Engineer: The target is bacterial ribosomal RNA large subunit methyltransferase H: MKIKLICIGKTSKSFLKEGEELYLKRISHYCNIEKIEISELKNTKKLSIKEIKQKEGKLILKHINKEDNIILLDESGKEFKSLDFSIYLNKKINLTRKNLSFIIGGSYGFSNEIYRRADEQVSLSKMTFSHQMIRLFFLEQIYRCYTIINGKPYHNE

The starting design is an 88-residue minibinder: SEDEEYAAELRSIADDSLRRHPDSSMLQSLVNLADVGVIIMEKNPGKGMARRKESFTNLADLFEAYARELGDEEALAKVRAIKARLAQ

Predicted complex (target, then binder):
Amino acid sequence: MKIKLICIGKTSKSFLKEGEELYLKRISHYCNIEKIEISELKNTKKLSIKEIKQKEGKLILKHINKEDNIILLDESGKEFKSLDFSIYLNKKINLTRKNLSFIIGGSYGFSNEIYRRADEQVSLSKMTFSHQMIRLFFLEQIYRCYTIINGKPYHNE
Amino acid sequence: SEDEEYAAELRSIADDSLRRHPDSSMLQSLVNLADVGVIIMEKNPGKGMARRKESFTNLADLFEAYARELGDEEALAKVRAIKARLAQ
């Protein structure tokens, strides 16, 4: 099974980038994981928000397979405050043989085409977190989930 | 160092909050990210003080948001004190 994290734009702060790299390395001992940073669109000054979302959506679709289980990390999605996100991830990992693609949209959100393709919507960020902080929280929770599943210690080194 | 002191304070606040809310996955994430923050900052000693203060402020903002959501007034007071020191 492969896990993809698909994002719009590069992580810009070195603290966050290094945290992401640390957790990606740790997760790779348990599963095949890939972070995909789609380049931001250029020359968008004359494009409507709808056009920007549509173009971003088509780029996102190039990185997912028809059979993939697609989960949007979206503010309008289901919030897991009372249900641990790790419990949700554990069930997904154990119940499906499909690859999991988690998608973080750009500043304007997702196109209608992406919403129609998605299998689920989840919210990690009811609060006003930056989309780049959400990447780091997501990777930390994936790693912690795998340490629990495999009965391994959480490494802080 | 001053960086290790901020990280230790944030971790202590997260640990105390986690004892009061032991099933919170996000508090566990905050504890883990405070530890990782120290590791990352120690590997980048040439970064300016402003960048390190920004990183700790981002961590403190996250912790404040969750302490407020939980109604954890003790954690809120401690986090706000740290943020005030970082703003100096």

How does it sit?

Analyst: Its second and third helices face the target. Binder L30, L33 and L62 gather around target F137, while I40, M41 and L59 cover target F15. Binder S29 and N32 hydrogen-bond to target E140. Every structure and outcome here is a computed prediction, not a laboratory measurement.

Engineer: After L33I, does predicted binding go down?

Analyst: No, it goes up. In the second helix, isoleucine keeps leucine's contacts with target L136, F137 and E140 and adds F15, perhaps linking the two hydrophobic patches. This becomes the parent sequence, on which the next step builds.

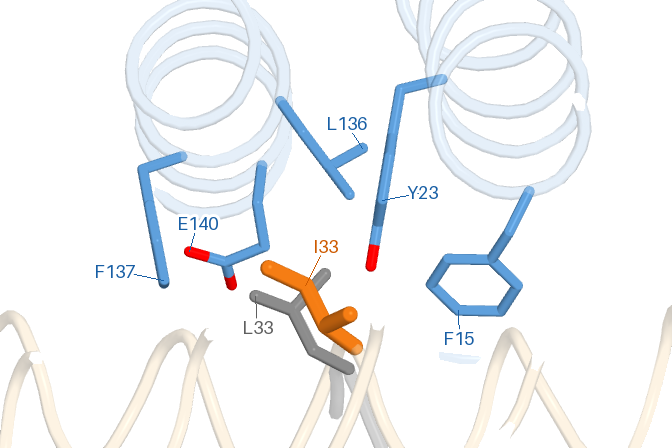
L33I, with the old side chain gray, the new one orange, and target F15, L136, F137 and E140 blue. Each close-up shows one of several predicted models, with close polar atoms joined by dashes; the text counts only contacts that most of the models share.

Engineer: How should K43R rank against the parent sequence?

Analyst: Level in predicted binding. The lysine has no stable partner, while arginine forms a salt bridge with target E157, but contacts fade elsewhere. K43 stays.

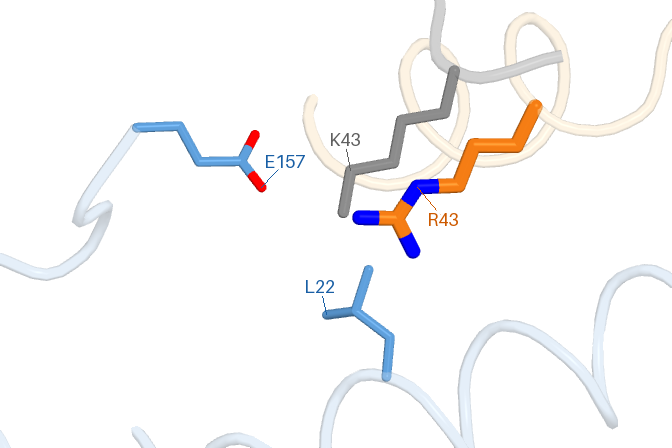
K43R near target L22 and E157.

Engineer: How is binding affected by N32M+L62R?

Analyst: Very negatively, in the prediction. Binder N32 hydrogen-bonds to target E140, and binder L62 lies against target L16, M133 and F137. The variant cannot be placed reliably. Losing the bond or burying a charge could each be responsible.

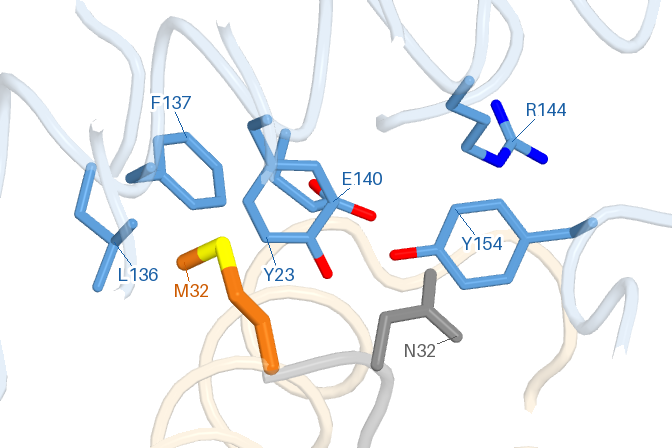
N32M near target E140, R144 and Y154.

Engineer: Is I33E a tighter or a looser binder?

Analyst: It is predicted to be far looser, with no dependable pose. A carboxylate probably suits neither the hydrophobic surface that isoleucine covers nor the neighbouring negative charge of target E140.

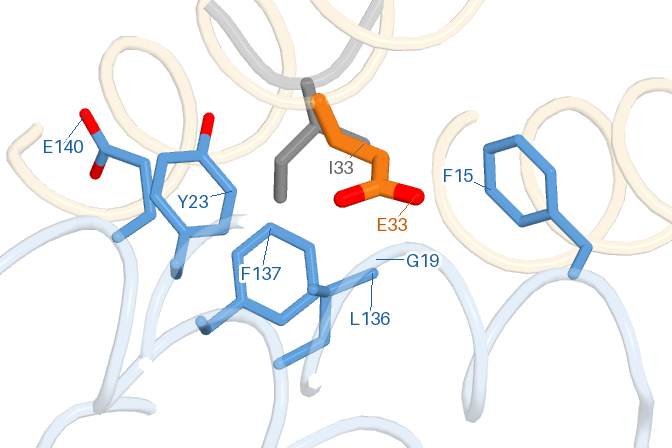
I33E laid onto the earlier pose, among target F15, L136, F137 and E140.

Engineer: Does N58Q+R68L favour binding or disfavour it?

Analyst: The prediction favours it, and both substitutions join the parent sequence. In the third helix, Q58 keeps asparagine's contacts with target K13 and F15 and, being longer, can hydrogen-bond to the F15 backbone. L68 meets target T128, where arginine has no lasting contact. Either could supply the gain.

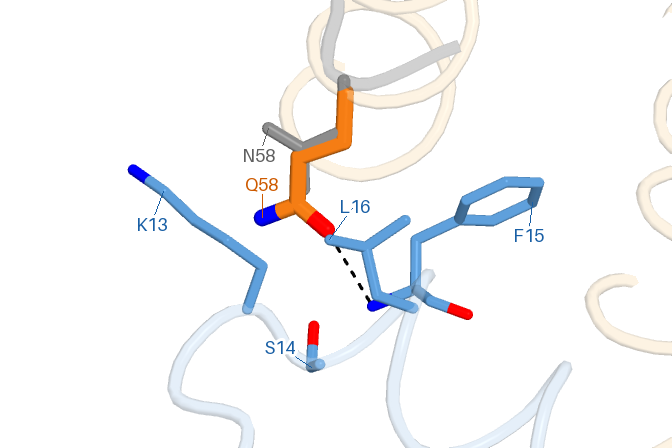
N58Q beside target K13, S14, F15 and L16.

Engineer: Does R51S+Y66Q leave binding intact?

Analyst: Yes, predicted binding is essentially untouched. Position 51 trades a salt bridge with target E18 for a hydrogen bond to the target's S14 backbone, and position 66 moves from target F129 to M127. Neither is carried forward.

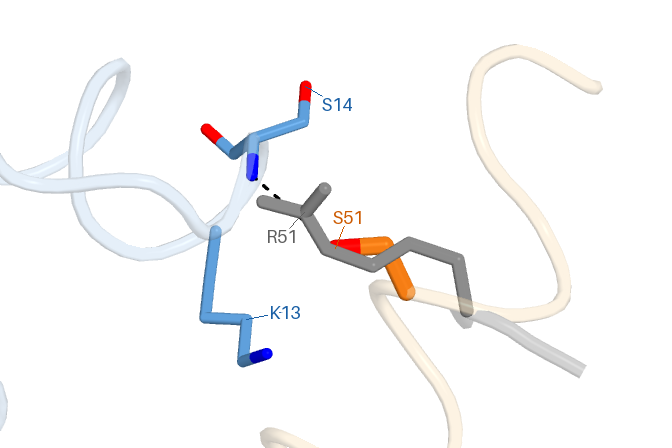
R51S near target K13 and S14, with the old binder laid onto the new pose.

Engineer: Does binding drop after S25M+I33L?

Analyst: No, it is expected to stay level. Early in the second helix, M25 rests on target F85, L124 and Q141 but loses serine's backbone hydrogen bond to target R144. L33 touches target Y23 and leaves F15 and E140. The parent sequence stands.

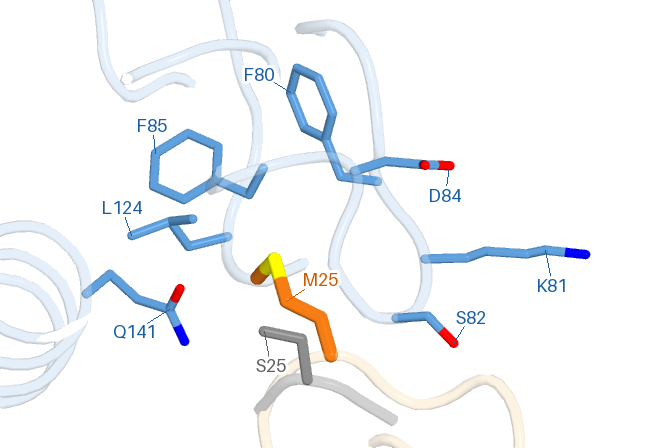
S25M near target F85, L124 and Q141.

Engineer: Where does A65F rank?

Analyst: Below the parent sequence in predicted binding. Alanine sits against target F129, its backbone hydrogen-bonded to target T128. Phenylalanine touches both but loses that bond, and binder E69 loses its bonds to the same loop. The ring probably crowds a close fit.

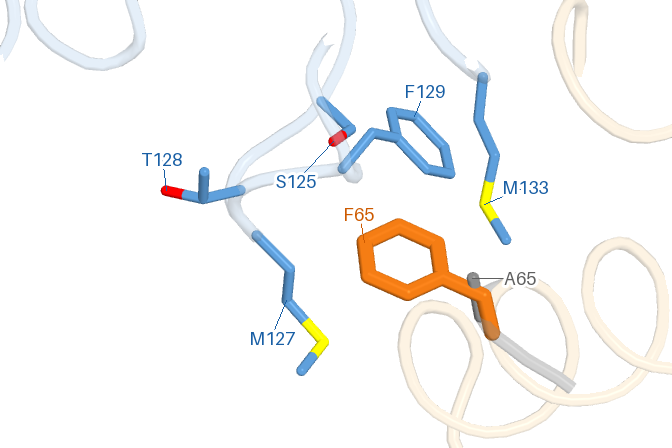
A65F beside target M127, T128 and F129.

Engineer: How does I33V+A65S affect binding?

Analyst: Negatively, as modelled. V33 keeps isoleucine's partners with less bulk, while S65 gives up target T128 and F129 and only grazes M127. Thinner packing or the weakened loop contact could explain it.

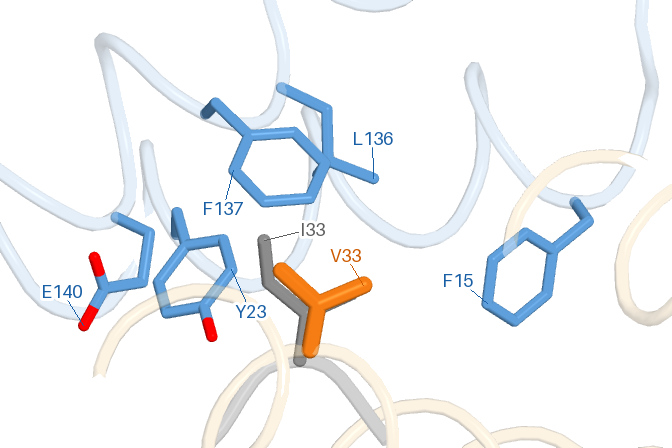
I33V among target F15, L136, F137 and E140.

Engineer: Is L62F tighter or looser?

Analyst: Looser, by prediction. The ring keeps target L16 and M133 and adds F15 and L136, but leaves F137. Binder L30 and I33 also lose target F137, suggesting that the bulk disturbs neighbouring packing.

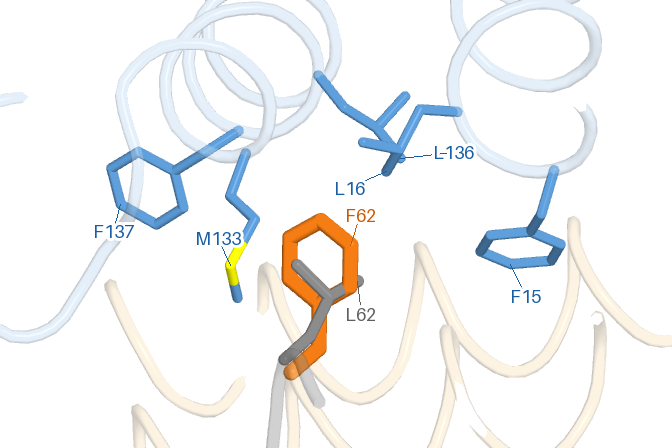
L62F among target F15, L16, M133, L136 and F137.

Engineer: Does I33K+L59I favour binding?

Analyst: It strongly disfavours predicted binding, and no trustworthy pose emerges. In the parent sequence, both positions touch target F15. Burying lysine's charge is the likelier problem, given I33E, though this step cannot clear L59I.

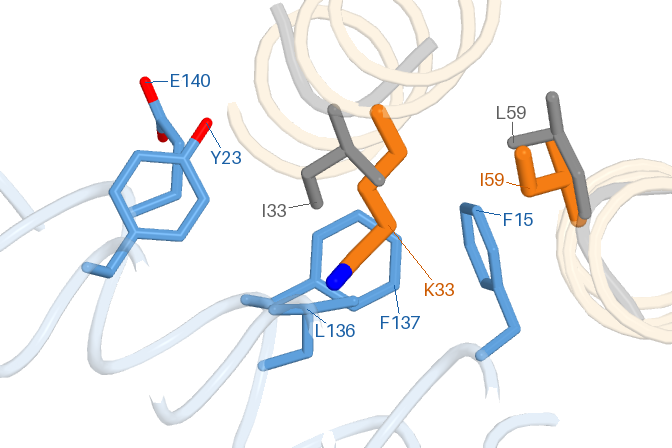
I33K+L59I laid onto the earlier pose, near target F15, L136 and F137.

Engineer: Does S25N+I33L leave binding intact?

Analyst: Yes, and predicted binding improves, so both are kept. N25 retains the backbone bond to target R144 and adds side-chain hydrogen bonds to target Q141 and R144. L33 exchanges target F15 for Y23. Only position 25 differs from S25M+I33L, so an amide seems to suit this polar spot better than methionine.

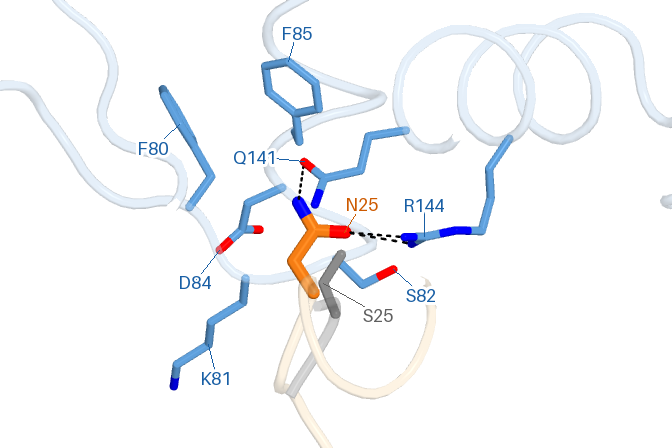
S25N near target S82, Q141 and R144.

Engineer: How should D23W+N25Y be ranked?

Analyst: Level with the parent sequence, as computed, and it is not adopted. In the loop before the second helix, tryptophan replaces aspartate's salt bridge to target K81 and backbone bond to target S82 with packing. Y25 still bonds to target Q141 but loses the side-chain bond to R144. The pose also shifts, which blurs attribution.

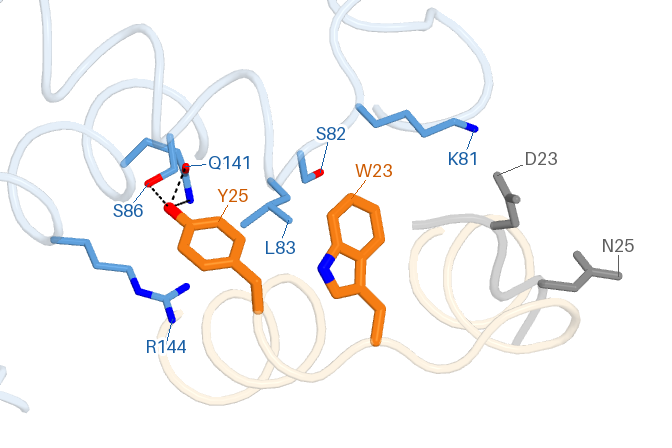
D23W+N25Y near target K81, S82, Q141 and R144, with the old binder laid onto the new pose.

Engineer: What does N32V do to binding?

Analyst: It lowers predicted binding sharply. Valine still touches target E140 and Y154 but cannot make asparagine's hydrogen bond to E140, and binder N25 loses its bonds to target R144. The amide at 32 probably anchors a wider polar network.

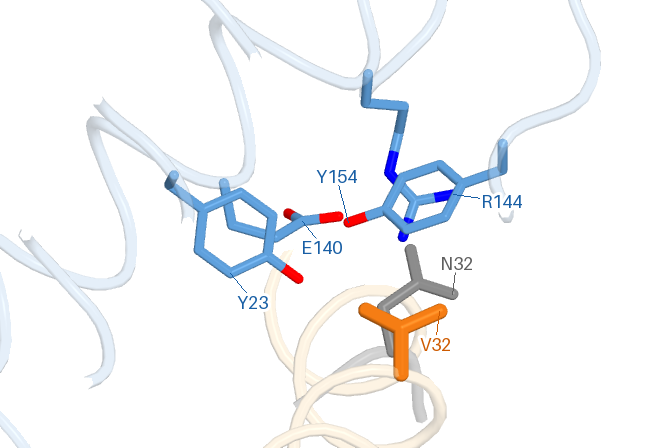
N32V beside target E140, R144 and Y154.

Engineer: Is L33F+L62V a tighter or a looser binder?

Analyst: Much looser, in the prediction. F33 keeps leucine's partners, V62 no longer reaches target L16, and binder S29 loses its bond to target Q141. Crowding at 33, a gap at 62, or both may be responsible.

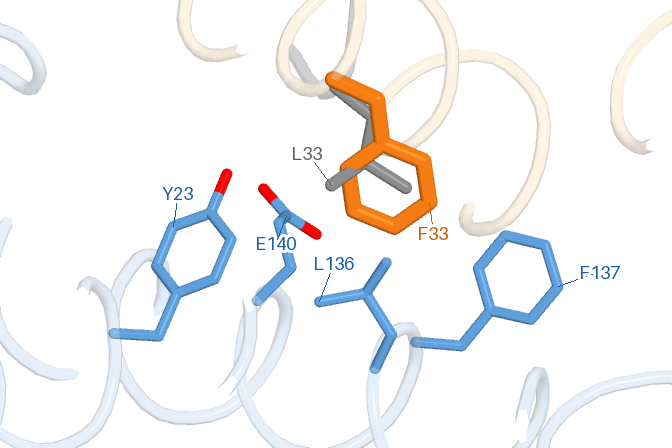
L33F among target Y23, L136, F137 and E140.

Engineer: Does Y66Q alone favour binding or disfavour it?

Analyst: It favours predicted binding and enters the parent sequence. Both side chains lie against target F129, so the contacts do not explain the gain. The earlier level result with this substitution includes R51S and has a different parent sequence.

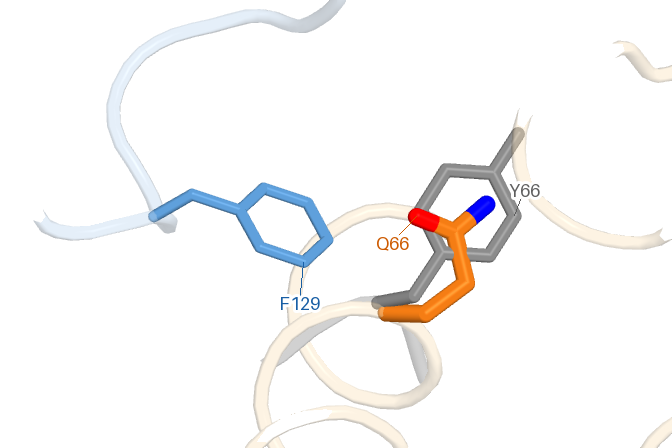
Y66Q beside target F129.

Engineer: Does Q66W+L68T leave binding intact?

Analyst: No, it is predicted to impair it. W66 still meets target F129, while T68 loses leucine's faint contact with target T128. Binder A65 also loses its backbone bond to T128, so the fit against that loop may suffer, through either substitution.

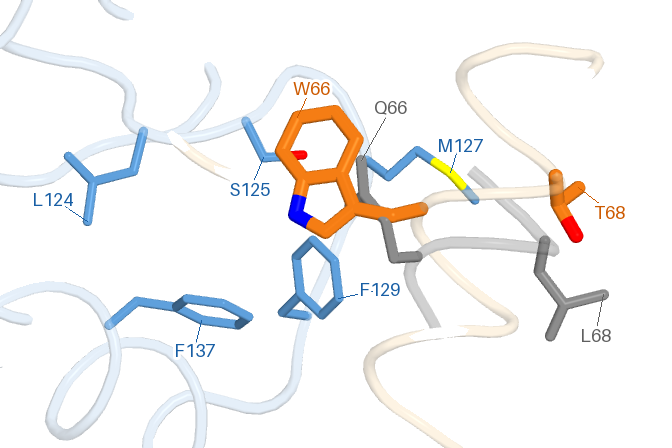
Q66W+L68T near target M127, F129 and F137.

Engineer: Which design comes out best?

Analyst: The one carrying S25N+N58Q+Y66Q+R68L, with position 33 back at leucine. It is predicted to bind far better than the start, with a confidently modelled interface: SEDEEYAAELRSIADDSLRRHPDSNMLQSLVNLADVGVIIMEKNPGKGMARRKESFTQLADLFEAQALELGDEEALAKVRAIKARLAQ

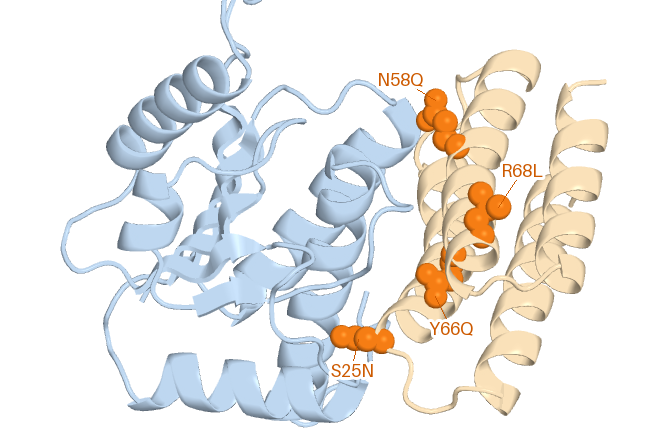
The final complex, with the target pale blue, the binder pale orange and the side chains that differ from the start as orange spheres.

Engineer: What does this target want from a binder?

Analyst: The predictions favour medium-sized aliphatic side chains around target L136 and F137: leucine or isoleucine at binder 33, and leucine at 62. Variants with charges, rings or valine there all fare worse, though several carry a second substitution.

Beside that core, they favour asparagines at binder 32 and 25, bonding to target E140, Q141 and R144. Along the third helix, they favour a small alanine at 65 against target T128 and F129, glutamine at 66, and Q58 together with L68. They argue against bulk at 65, and strongly against giving up the hydrogen bond at 32 or putting charge into the core.